Learning a binding surface on a Bacillus PemK domain, one design at a time

The target is a PemK domain protein from Bacillus; PemK-family proteins are best known as toxins in bacterial toxin–antitoxin systems. The binder is a nanobody, a single antibody domain that reaches its target mainly through three loops, CDR1 to CDR3. Binder residues are numbered straight along the chain shown, not by an antibody scheme.

Target sequence: MSNHSKGDIWMYHDPDSGKRRPGIIVGYSGPNEFDVTIAKLSSQPPRTKFDLVLENWKEIELIKPSIVRTNKLYTINANRLIFKVGKIEGEQLKWITDSVVNYIIGESH

Starting binder sequence: QVQLQESGGGLVQAGGSLRLSCAASGRTISDYNMGWFRKAPGKEREFVAAITSIGDSTYYADSVKGRFAFSRDNAKNTVYLQMNSLKPEDTAVYYCVAVDLGSANPFSEKSYTYWGQGTQVTVSS

The two are predicted to dock like this:
């Protein structure tokens, strides 16, 4: 069971809104773990420094310009993932995951 | 509002090193995402490196990763690009760039509001 990996963008059932929303997988504990941690994507303008602007949304098959809310984290069972929309990798993924870490540890800048 | 001045370019033999500096004036840069882009003749301008305001995290183009190191000195309002193991393919005009929005995408030249004049780096065989 390896249909998802870190950096994947999936549509999922959003527990806050009750709606289907896109999110990026930023963590999971391994192939035997059914839970994933996702960061919410949004089409709204950035409101905080943790709202990272994606410039390549068309290239990763998103319908409209998007941000990643790296401070809006959900740990959900993988069965709540509906379908894969795209993938972010490399330095862009590092940028996103670094922002999550900086949010958690309380960045000094 | 911020002015950027690059220095440290020049001619160097392949395998050599250079350190580029970018001094900022007008505003302190501690809250700025800073970057380096380069333009070689006949090529599109390309991303080289970025350092973000949050956490001073650094990011590099694949072609320079492991050879270049980006750092920030807030006390001197200056950023540095240490360029080691230089190759002829690194020959370009290097531009220092800045934006005061931490959420801006550091890899896109469109994200950056402020641009320096550029400094020439030439790597001979």
């Amino acid at each position: 069971m390896s249909n998802h990996s870190k950096g994947d963008i999936w549509m999922y059932h959003d527990p806050d809104s009750g709606k289907r929303r896109p999110g990026i997988i930023v963590g999971y504990s391994g192939p035997n773990e059914f839970d994933v941690t996702i960061a919410k994507l949004s089409s709204q303008p950035p409101r905080t420094k943790f709202d990272l602007v994606l410039e390549n949304w068309k290239e990763i098959e998103l319908i409209k310009p998007s941000i990643v809310r790296t401070n809006k984290l959900y740990t959900i069972n993988a069965n709540r993932l509906i379908f894969k929309v795209g993938k972010i990798e490399g330095e862009q993924l590092k940028w996103i995951t670094d922002s999550v870490v900086n949010y958690i540890i309380g960045e000094s800048h | 509002q911020v002015q950027l001045q690059e220095s440290g370019g020049g001619l160097v033999q392949a395998g050599g090193s250079l350190r580029l500096s970018c001094a900022a004036s007008g505003r302190t840069i501690s809250d700025y995402n800073m970057g380096w882009f380069r333009k070689a003749p006949g090529k599109e301008r390309e991303f080289v490196a970025a350092i973000t305001s949050i956490g001073d995290s650094t990011y590099y183009a694949d072609s320079v990763k492991g050879r270049f190191a980006f750092s920030r000195d807030n006390a001197k309002n200056t950023v540095y690009l240490q360029m080691n193991s230089l190759k002829p393919e690194d020959t370009a005009v290097y531009y220092c760039v800045a934006v005061d929005l931490g959420s801006a995408n550091p890899f896109s030249e469109k994200s950056y509001t402020y641009w320096g004049q550029g400094t020439q780096v030439t790597v001979s065989s």

All structures and binding outcomes here are computed predictions; none has been measured in a laboratory.

In the starting model, CDR2 and CDR3 do most of the work. On CDR2, Ile54 lies against target Lys49 and Asn102, while Tyr59 rests on Glu91, Lys94 and Trp95 and hydrogen-bonds to Asp98. The backbones of Thr58 and Tyr60 hydrogen-bond to Lys94 and Glu91, and framework Lys65 forms a salt bridge with Glu91. On CDR3, Phe107 covers Glu91, Gln92 and Trp95, Pro106 adds contact with Trp95, and Asn105 hydrogen-bonds to the backbone of Val53. Ser103 pairs with Val53 backbone to backbone, and Ser108 sits against Glu55. Each design below changes the current template, which is replaced only when a design is predicted to do better.

1. What are Ala104→Gly and Phe107→Tyr, made together, likely to do to binding? Both sit in CDR3. Ala104 only grazes target Trp95, whereas Phe107 lies across Glu91, Gln92 and Trp95. They are likely to diminish it, and the predicted loss is large, so the template stays. The model no longer places either residue reliably, so there are no new contacts to read. One possibility is that tyrosine's added hydroxyl suits this largely nonpolar contact poorly, but the glycine could share the blame.

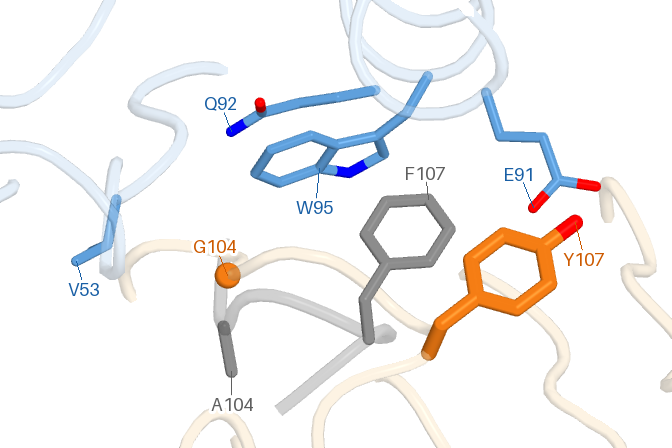
Close-up of Phe107→Tyr and Ala104→Gly near target Val53, Glu91, Gln92 and Trp95, with the old side chains in gray, the new ones in orange and the target's residues in blue. The close-ups each come from a single predicted structure, whose polar contacts are dashed; some don't hold up in repeat predictions, and the text doesn't count them.

2. Would the Ser57→Asn variant hurt the binder's grip on the target? Ser57, in CDR2, makes only slight contact with target Asp98 and Asn102. No, it is predicted to improve the grip, and this design becomes the template. Asn57 now rests against Asp98 and hydrogen-bonds to Asn102, while Ser103 in CDR3 gains contact with Pro46. The likely reason is reach: asparagine is longer than serine and carries a polar amide that suits a polar neighbour.

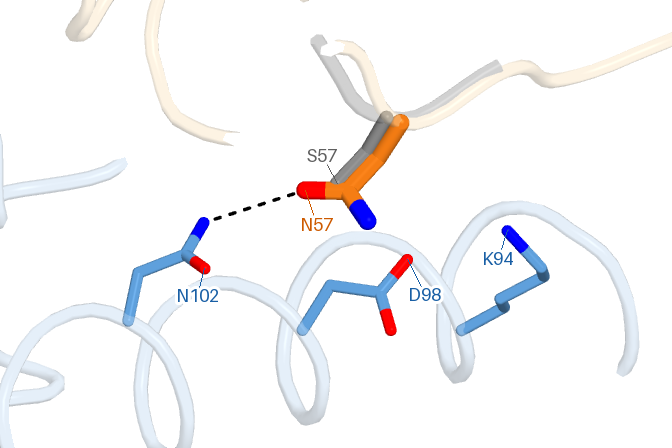
Close-up of Ser57→Asn beside target Lys94, Asp98 and Asn102.

3. Is complex formation with the target favoured or disfavoured by Ile54→Val plus Tyr59→Phe? In the template, Ile54 touches Lys49, Asn102 and Glu107, and its backbone hydrogen-bonds to Asn102. Tyr59 rests on Lys94 and Trp95 and hydrogen-bonds to Asp98. The pair is disfavoured, with a large predicted drop, and the template stands. Neither new residue is placed with confidence. Phenylalanine keeps the ring but lacks the hydroxyl needed for the Asp98 hydrogen bond, which may matter; this design cannot separate that from the trimmed isoleucine.

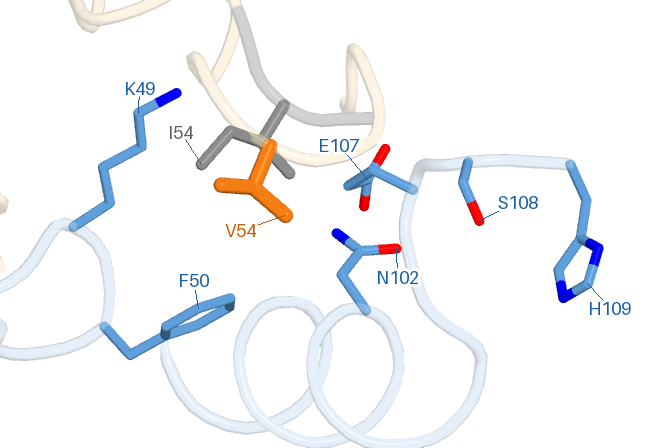
Close-up of Ile54→Val near target Lys49, Phe50, Asn102, Glu107, Ser108 and His109.

4. I'm planning to introduce Asn105→Asp and Thr113→Asp. What happens to binding? Asn105, in CDR3, hydrogen-bonds to the backbone of Val53 and rests on Glu55 and Trp95. Thr113, farther along the loop, has no steady target contact. Predicted binding increases, and the double substitution becomes the template. Asp105 keeps its place against Glu55 and Trp95 but now hydrogen-bonds to the backbone of Glu55. Asp113 still touches nothing steadily. Elsewhere, the backbone of Ser53 gains a hydrogen bond to His109, and Ser103 loses Pro46. The new hydrogen bond at 105 is a plausible source of the gain, though the two substitutions are not tested apart.

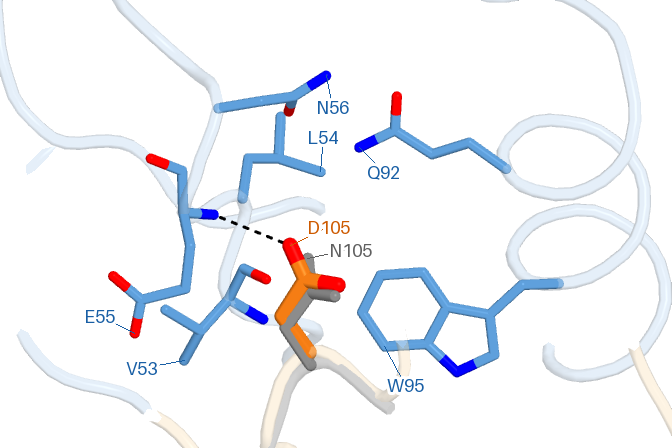
Close-up of Asn105→Asp with target Val53, Leu54, Glu55, Asn56, Gln92 and Trp95.

5. If we introduced Gly102→Pro and Ser108→Ala, should we expect the binder to improve? Both are CDR3 positions: Gly102 just brushes Lys49 and Leu52, and Ser108 sits against Glu55. Yes, improvement is predicted, and this design becomes the template. Pro102 now rests on Lys49, and Ala108 keeps the contact with Glu55. Ser103 regains Pro46 and hydrogen-bonds to the backbone of Asp51, while the Ser53 link to His109 disappears. Proline offers Lys49 a side chain where glycine has none, which may help, but the credit belongs to the pair.

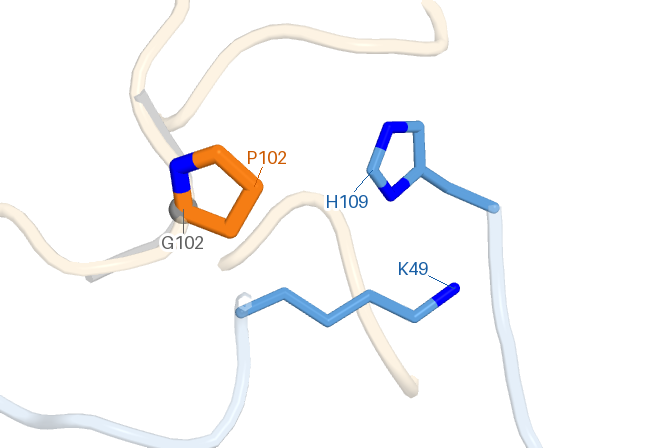
Close-up of Gly102→Pro beside target Lys49 and His109.

6. What's Ile54→Val likely to do to binding when made alone? Ile54 now touches Lys49, Asn102, Glu107 and His109, and its backbone hydrogen-bonds to Asn102. Likely nothing: the prediction is about level, and the template is kept. Val54 holds on to Lys49 and Asn102 but loses the other contacts, including the backbone hydrogen bond. The shorter nonpolar side chain seems to be enough here. That shifts suspicion for the third design's collapse towards Tyr59→Phe.

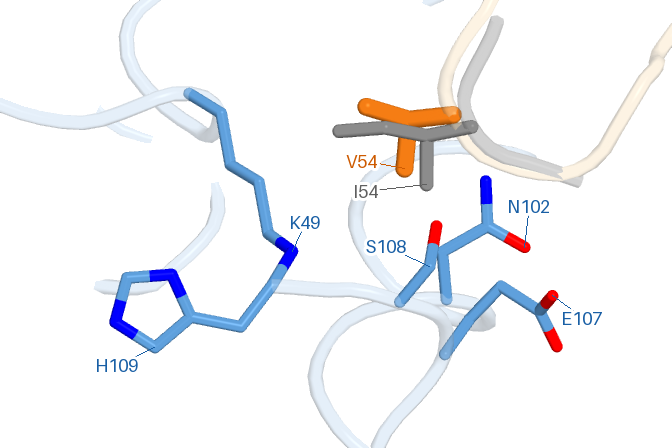
Close-up of Ile54→Val near target Lys49, Asn102, Glu107, Ser108 and His109.

7. Would the Asp105→Glu variant hurt the binder's grip on the target? Asp105 hydrogen-bonds to the backbone of Glu55 and lies against Glu55 and Trp95. Yes, it is predicted to weaken binding, so the template remains. Yet Glu105 shows the same contacts, and these do not explain the loss. Perhaps the longer acid, with the same charge, fits less comfortably.

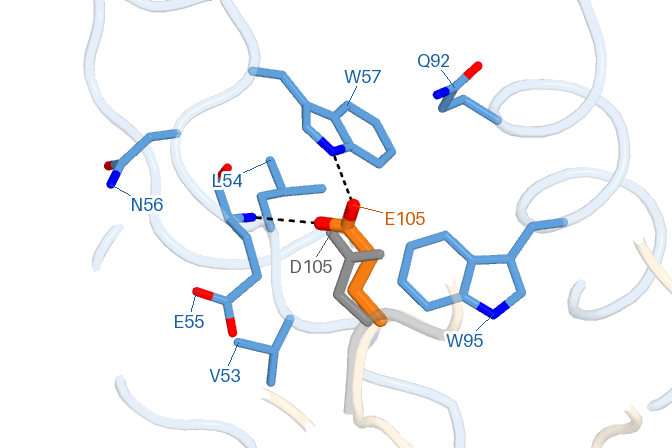
Close-up of Asp105→Glu with target Val53, Leu54, Glu55, Asn56, Trp57, Gln92 and Trp95.

8. Is complex formation with the target favoured or disfavoured by Ser103→Gly? Ser103 touches Pro46, its side chain hydrogen-bonds to the backbones of Thr48 and Asp51, and its own backbone pairs with that of Val53. Neither; predicted formation is essentially unaffected, and the template is retained. Gly103 gives up every side-chain contact but keeps the backbone pairing with Val53. That surviving link may be the part that counts, with the serine side chain adding little.

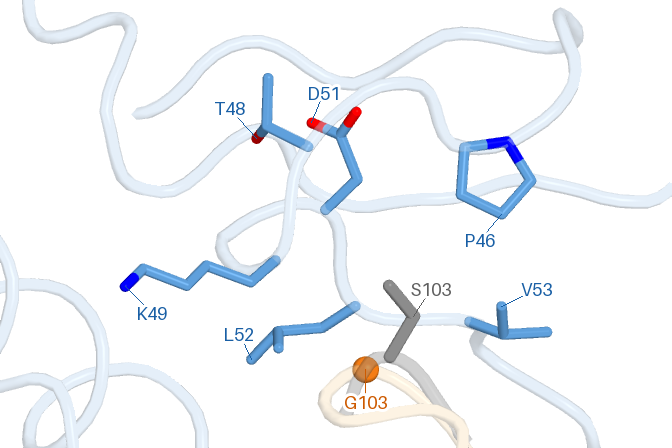
Close-up of Ser103→Gly near target Pro46, Thr48, Lys49, Asp51, Leu52 and Val53.

9. I'm planning to introduce Ile54→Tyr and Pro106→Gln. What happens to binding? Ile54 contacts Lys49, Asn102, Glu107 and His109, with a backbone hydrogen bond to Asn102; Pro106, in CDR3, rests on Trp95. Predicted binding decreases, and the template stays. Tyr54 actually finds new partners, touching Phe50 and hydrogen-bonding to the backbone of Glu107, but it loses His109 and the backbone bond to Asn102. Gln106 scarcely meets Trp95. Swapping a nonpolar residue for a polar one beside tryptophan may be the cost, though the two substitutions are not separated.

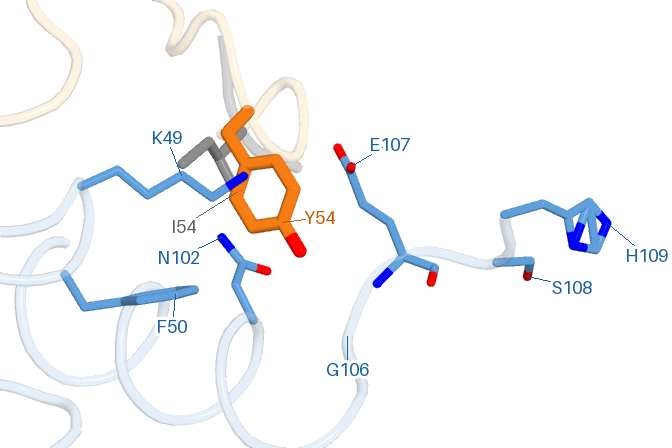
Close-up of Ile54→Tyr with target Lys49, Phe50, Asn102, Gly106, Glu107, Ser108 and His109.

10. If we introduced Pro102→Ser and Ser103→Gly, should we expect the binder to improve? Pro102 rests on Lys49. Ser103 touches Pro46, hydrogen-bonds to the backbones of Thr48 and Asp51, and pairs with Val53 through its backbone. No, expect no meaningful change in predicted binding; the template holds. Ser102 hydrogen-bonds to the backbone of Lys49 in place of proline's contact, and Gly103 keeps only the Val53 pairing. A small polar residue may thus stand in for proline at 102.

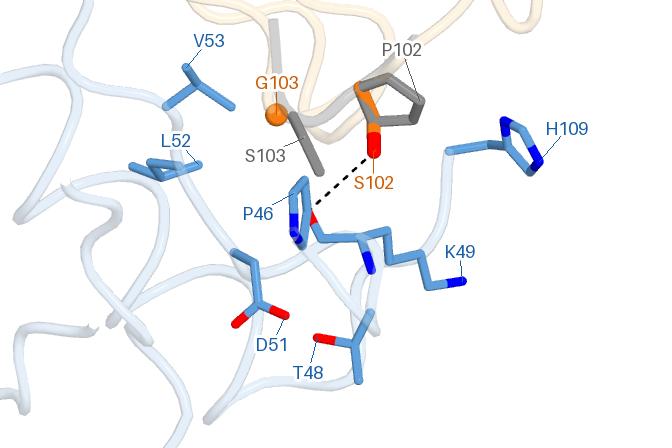
Close-up of Ser103→Gly and Pro102→Ser near target Pro46, Thr48, Lys49, Asp51, Leu52, Val53 and His109.

11. What are Asp105→Tyr and Phe107→Arg likely to do to binding? Asp105 hydrogen-bonds to the backbone of Glu55 and touches Glu55 and Trp95; Phe107 covers Glu91, Gln92 and Trp95. They are likely to diminish it, by a large predicted margin, and the template is unchanged. Tyr105 turns to Gln92 and Trp95, hydrogen-bonding to the backbone of Gln92, while Arg107 touches only Glu91. Tyr59, Tyr60 and Lys65 also lose contacts with Glu91. Arginine's charge may suit Glu91, but it seems a poor substitute for a nonpolar ring against Trp95. How much Tyr105 contributes is unclear.

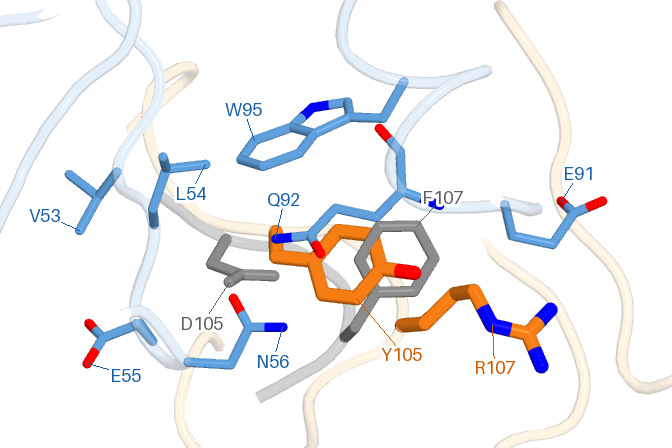
Close-up of Asp105→Tyr and Phe107→Arg with target Val53, Leu54, Glu55, Asn56, Glu91, Gln92 and Trp95.

12. Would the Ser103→Thr, Asp105→Asn variant hurt the binder's grip on the target? Ser103 touches Pro46, hydrogen-bonds to the backbones of Thr48 and Asp51, and pairs with the Val53 backbone. Asp105 hydrogen-bonds to the backbone of Glu55 and rests on Glu55 and Trp95. Yes, it is predicted to weaken binding, and the template stays. Thr103 touches Pro46, Lys49 and Asp51 and keeps the Val53 pairing, but loses its side-chain hydrogen bonds. Asn105 switches its hydrogen bond to the backbone of Val53. Losing the acid's charge may matter, but threonine's extra bulk could too.

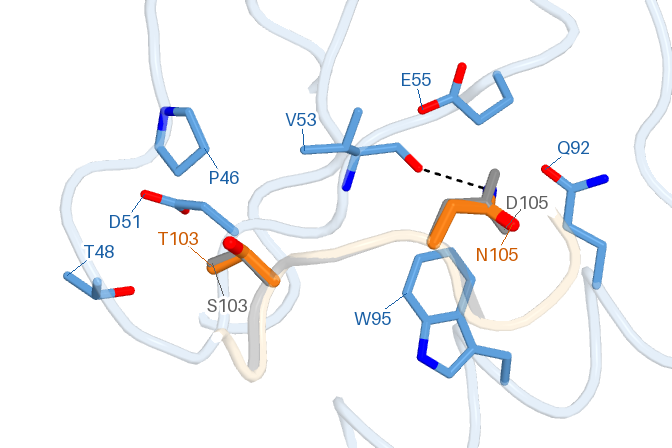
Close-up of Ser103→Thr and Asp105→Asn near target Pro46, Thr48, Asp51, Val53, Glu55, Gln92 and Trp95.

13. Is complex formation with the target favoured or disfavoured by Asp31→Ser plus Tyr59→Thr? Asp31, in CDR1, lightly touches His109. Tyr59 rests on Glu91, Lys94 and Trp95 and hydrogen-bonds to Asp98. It is disfavoured, with a large predicted loss, and the template is kept. Ser31 touches His109 as lightly as before, but Thr59 retains only Glu91. The likelier cause is the loss of tyrosine's broad ring and its hydrogen bond.

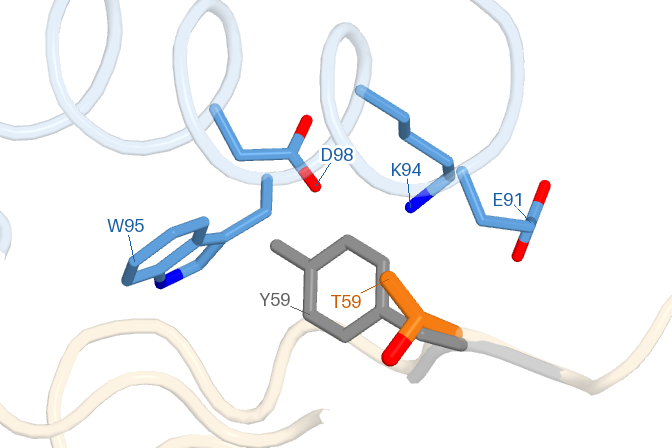
Close-up of Tyr59→Thr with target Glu91, Lys94, Trp95 and Asp98.

14. I'm planning to introduce Pro102→Thr and Ser103→Thr. What happens to binding? Pro102 rests on Lys49, while Ser103 contacts Pro46, hydrogen-bonds to the backbones of Thr48 and Asp51, and pairs with the Val53 backbone. Predicted binding decreases, leaving the template in place. Thr102 hardly meets Lys49. Thr103 touches Pro46, Lys49 and Asp51 and keeps the backbone pairing, but not the side-chain hydrogen bonds. Threonine's added bulk at 103 is one suspect, the weaker contact at 102 another.

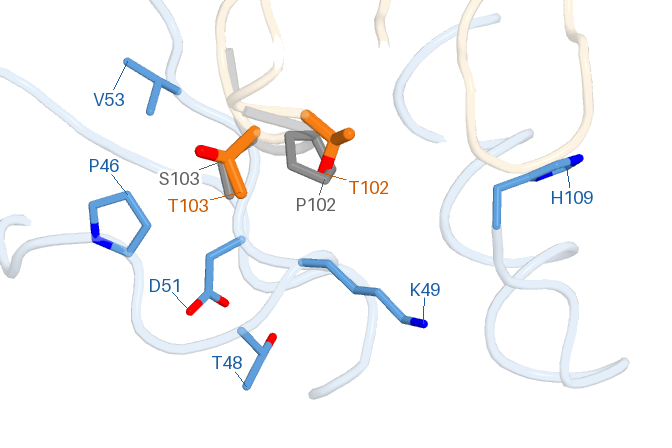
Close-up of Ser103→Thr and Pro102→Thr near target Pro46, Thr48, Lys49, Asp51, Val53 and His109.

15. If we introduced Ser103→Gly and Asp105→Glu, should we expect the binder to improve? Ser103 has its contacts with Pro46 and the backbones of Thr48, Asp51 and Val53; Asp105 has its hydrogen bond to the Glu55 backbone and its contacts with Glu55 and Trp95. No, expect a predicted decline; the template remains. Gly103 keeps the Val53 pairing, and Glu105 keeps all of aspartate's contacts while adding a hydrogen bond to Gln92. Since the glycine alone is neutral and the glutamate alone is harmful, the longer acid is the likelier problem, extra bond or not.

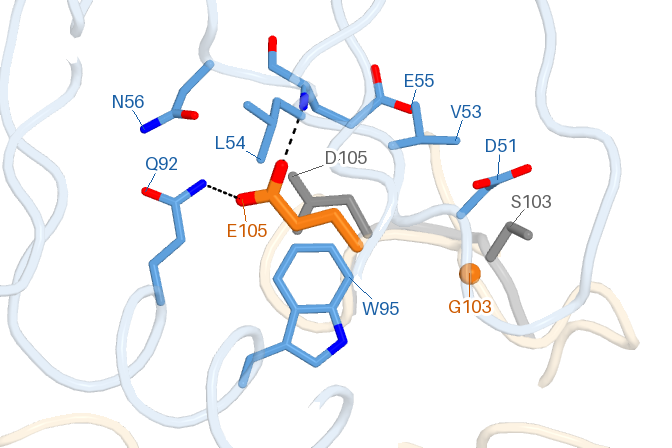
Close-up of Asp105→Glu and Ser103→Gly with target Asp51, Val53, Leu54, Glu55, Asn56, Gln92 and Trp95.

16. What are Asn57→Met and Pro106→Ala likely to do to binding? Asn57 rests on Asp98 and hydrogen-bonds to Asn102; Pro106 lies against Trp95. They are likely to diminish it, according to the prediction, and the template stands. Met57 still touches Asp98 but cannot replace the side-chain hydrogen bond, and Ala106 barely reaches Trp95. Ile54's backbone bond to Asn102 and Ser103's bond to the Asp51 backbone also vanish. Lost polarity at 57 and lost nonpolar surface at 106 may both contribute.

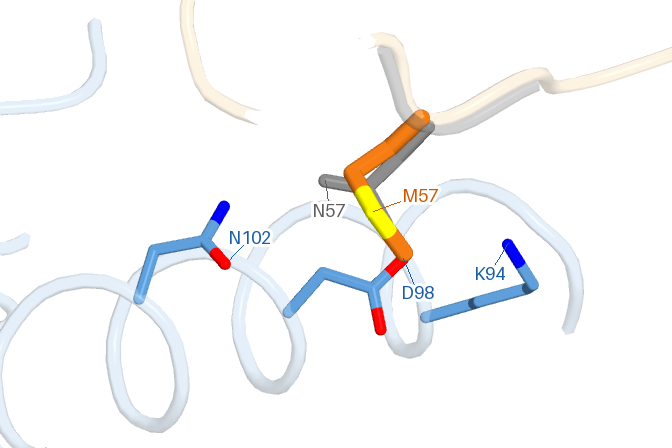
Close-up of Asn57→Met beside target Lys94, Asp98 and Asn102.

17. Would the Tyr59→Ala, Ser111→Asn variant hurt the binder's grip on the target? Tyr59 rests on Glu91, Lys94 and Trp95 and hydrogen-bonds to Asp98; Ser111, in CDR3, only skims Glu55. Yes, it is predicted to weaken binding severely, and the template stays. Asn111 gains a hydrogen bond and closer contact with Glu55, but Ala59 keeps only Glu91. The new polar contact apparently cannot repay the loss of the tyrosine's ring and hydroxyl.

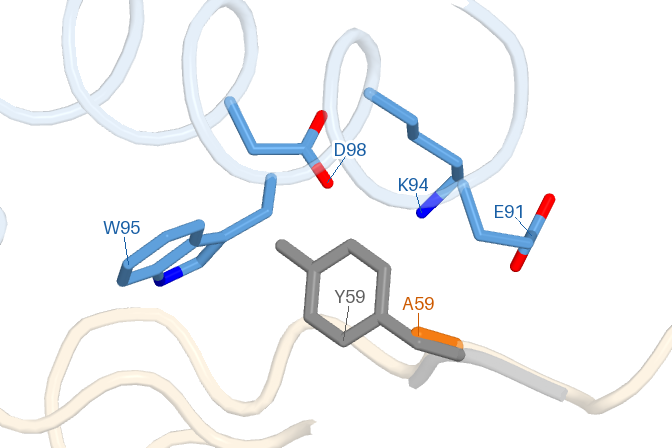
Close-up of Tyr59→Ala with target Glu91, Lys94, Trp95 and Asp98.

18. Is complex formation with the target favoured or disfavoured by Asn57→Pro plus Asp105→Asn? Asn57 touches Asp98 and hydrogen-bonds to Asn102; Asp105 hydrogen-bonds to the Glu55 backbone and rests on Glu55 and Trp95. It is disfavoured, with a large predicted drop, and the template is retained. Pro57 still touches Asp98, and Asn105 still touches Glu55 and Trp95, but both side-chain hydrogen bonds are gone. Tyr59 and Lys65 also lose their packing against Glu91. The loss of two polar links is a reasonable explanation, with the shares unknown.

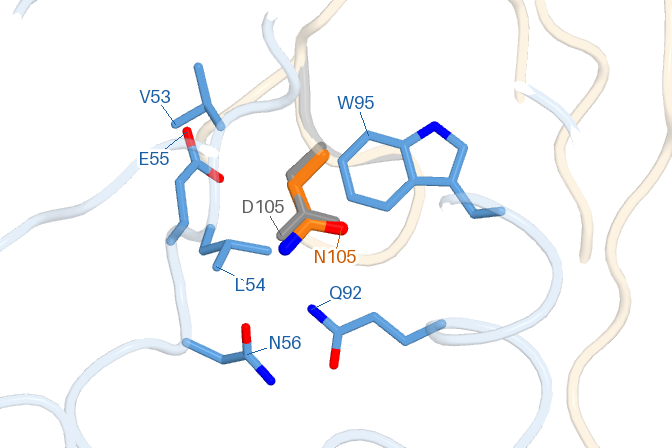
Close-up of Asp105→Asn near target Val53, Leu54, Glu55, Asn56, Gln92 and Trp95.

19. I'm planning to introduce Asp105→Asn and Phe107→Met. What happens to binding? Asp105 hydrogen-bonds to the Glu55 backbone and touches Glu55 and Trp95; Phe107 covers Glu91, Gln92 and Trp95. Predicted binding decreases, and the template is unchanged. Asn105 still hydrogen-bonds to Glu55, and Met107 touches the same three residues as phenylalanine, but the salt bridge between binder Lys110 and Glu55 is lost. Methionine is nonpolar but not aromatic, which may cost something; the asparagine may cost something as well.

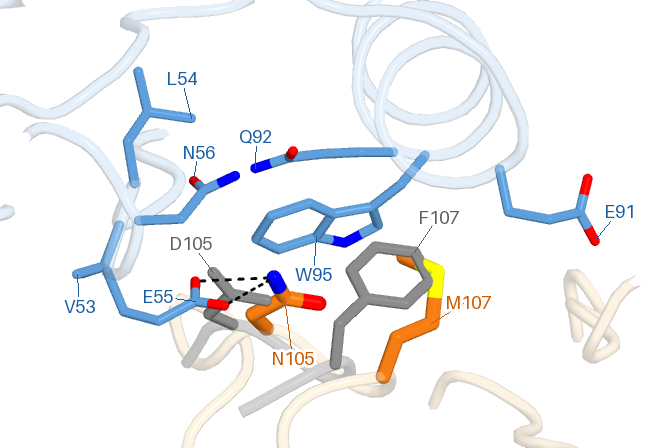
Close-up of Asp105→Asn and Phe107→Met with target Val53, Leu54, Glu55, Asn56, Glu91, Gln92 and Trp95.

The best design overall is the template set by the fifth design. It carries Ser57→Asn, Gly102→Pro, Asn105→Asp, Ser108→Ala and Thr113→Asp, and is predicted to bind far better than the start.

Final binder sequence: QVQLQESGGGLVQAGGSLRLSCAASGRTISDYNMGWFRKAPGKEREFVAAITSIGDNTYYADSVKGRFAFSRDNAKNTVYLQMNSLKPEDTAVYYCVAVDLPSADPFAEKSYDYWGQGTQVTVSS

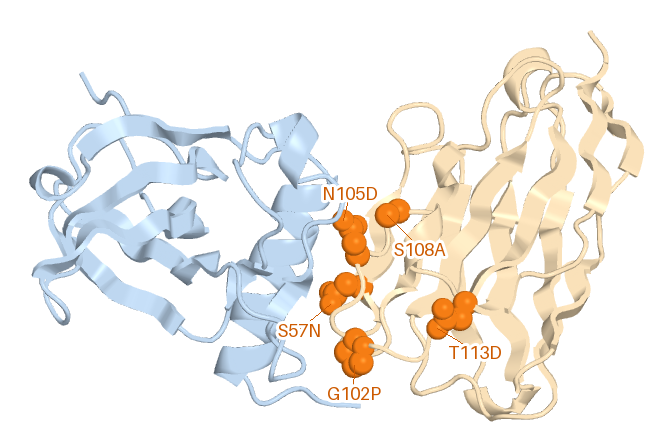
The whole final complex, with the target in pale blue, the binder in pale orange and the side chains that differ from the start shown as orange spheres.

What does this target want from a binder? The predictions favor an aromatic anchor on the helix bearing Glu91, Trp95 and Asp98. Tyr59 is the clearest case: phenylalanine, threonine and alanine all come with large predicted losses, always alongside a second substitution, so keep both ring and hydroxyl. At 107, keep phenylalanine; tyrosine, arginine and methionine all appear in weaker predicted designs, again never alone. Proline at 106 looks useful against Trp95, since glutamine and alanine both lose contact there, though neither is isolated.

Position 57 favors asparagine, whose polar side chain reaches Asn102. Position 105 favors aspartate: glutamate is predicted to be worse even alone, and asparagine accompanies a decline each time it returns. Position 54 needs a modest nonpolar side chain, and valine serves about as well as isoleucine. At 103, the backbone pairing with Val53 seems to matter more than the side chain; glycine is tolerated, while threonine is best avoided. At 102, proline is a sound choice but apparently not a strict need. Above all, the predictions warn against counting contacts alone: several designs gain a hydrogen bond and are still expected to bind less well.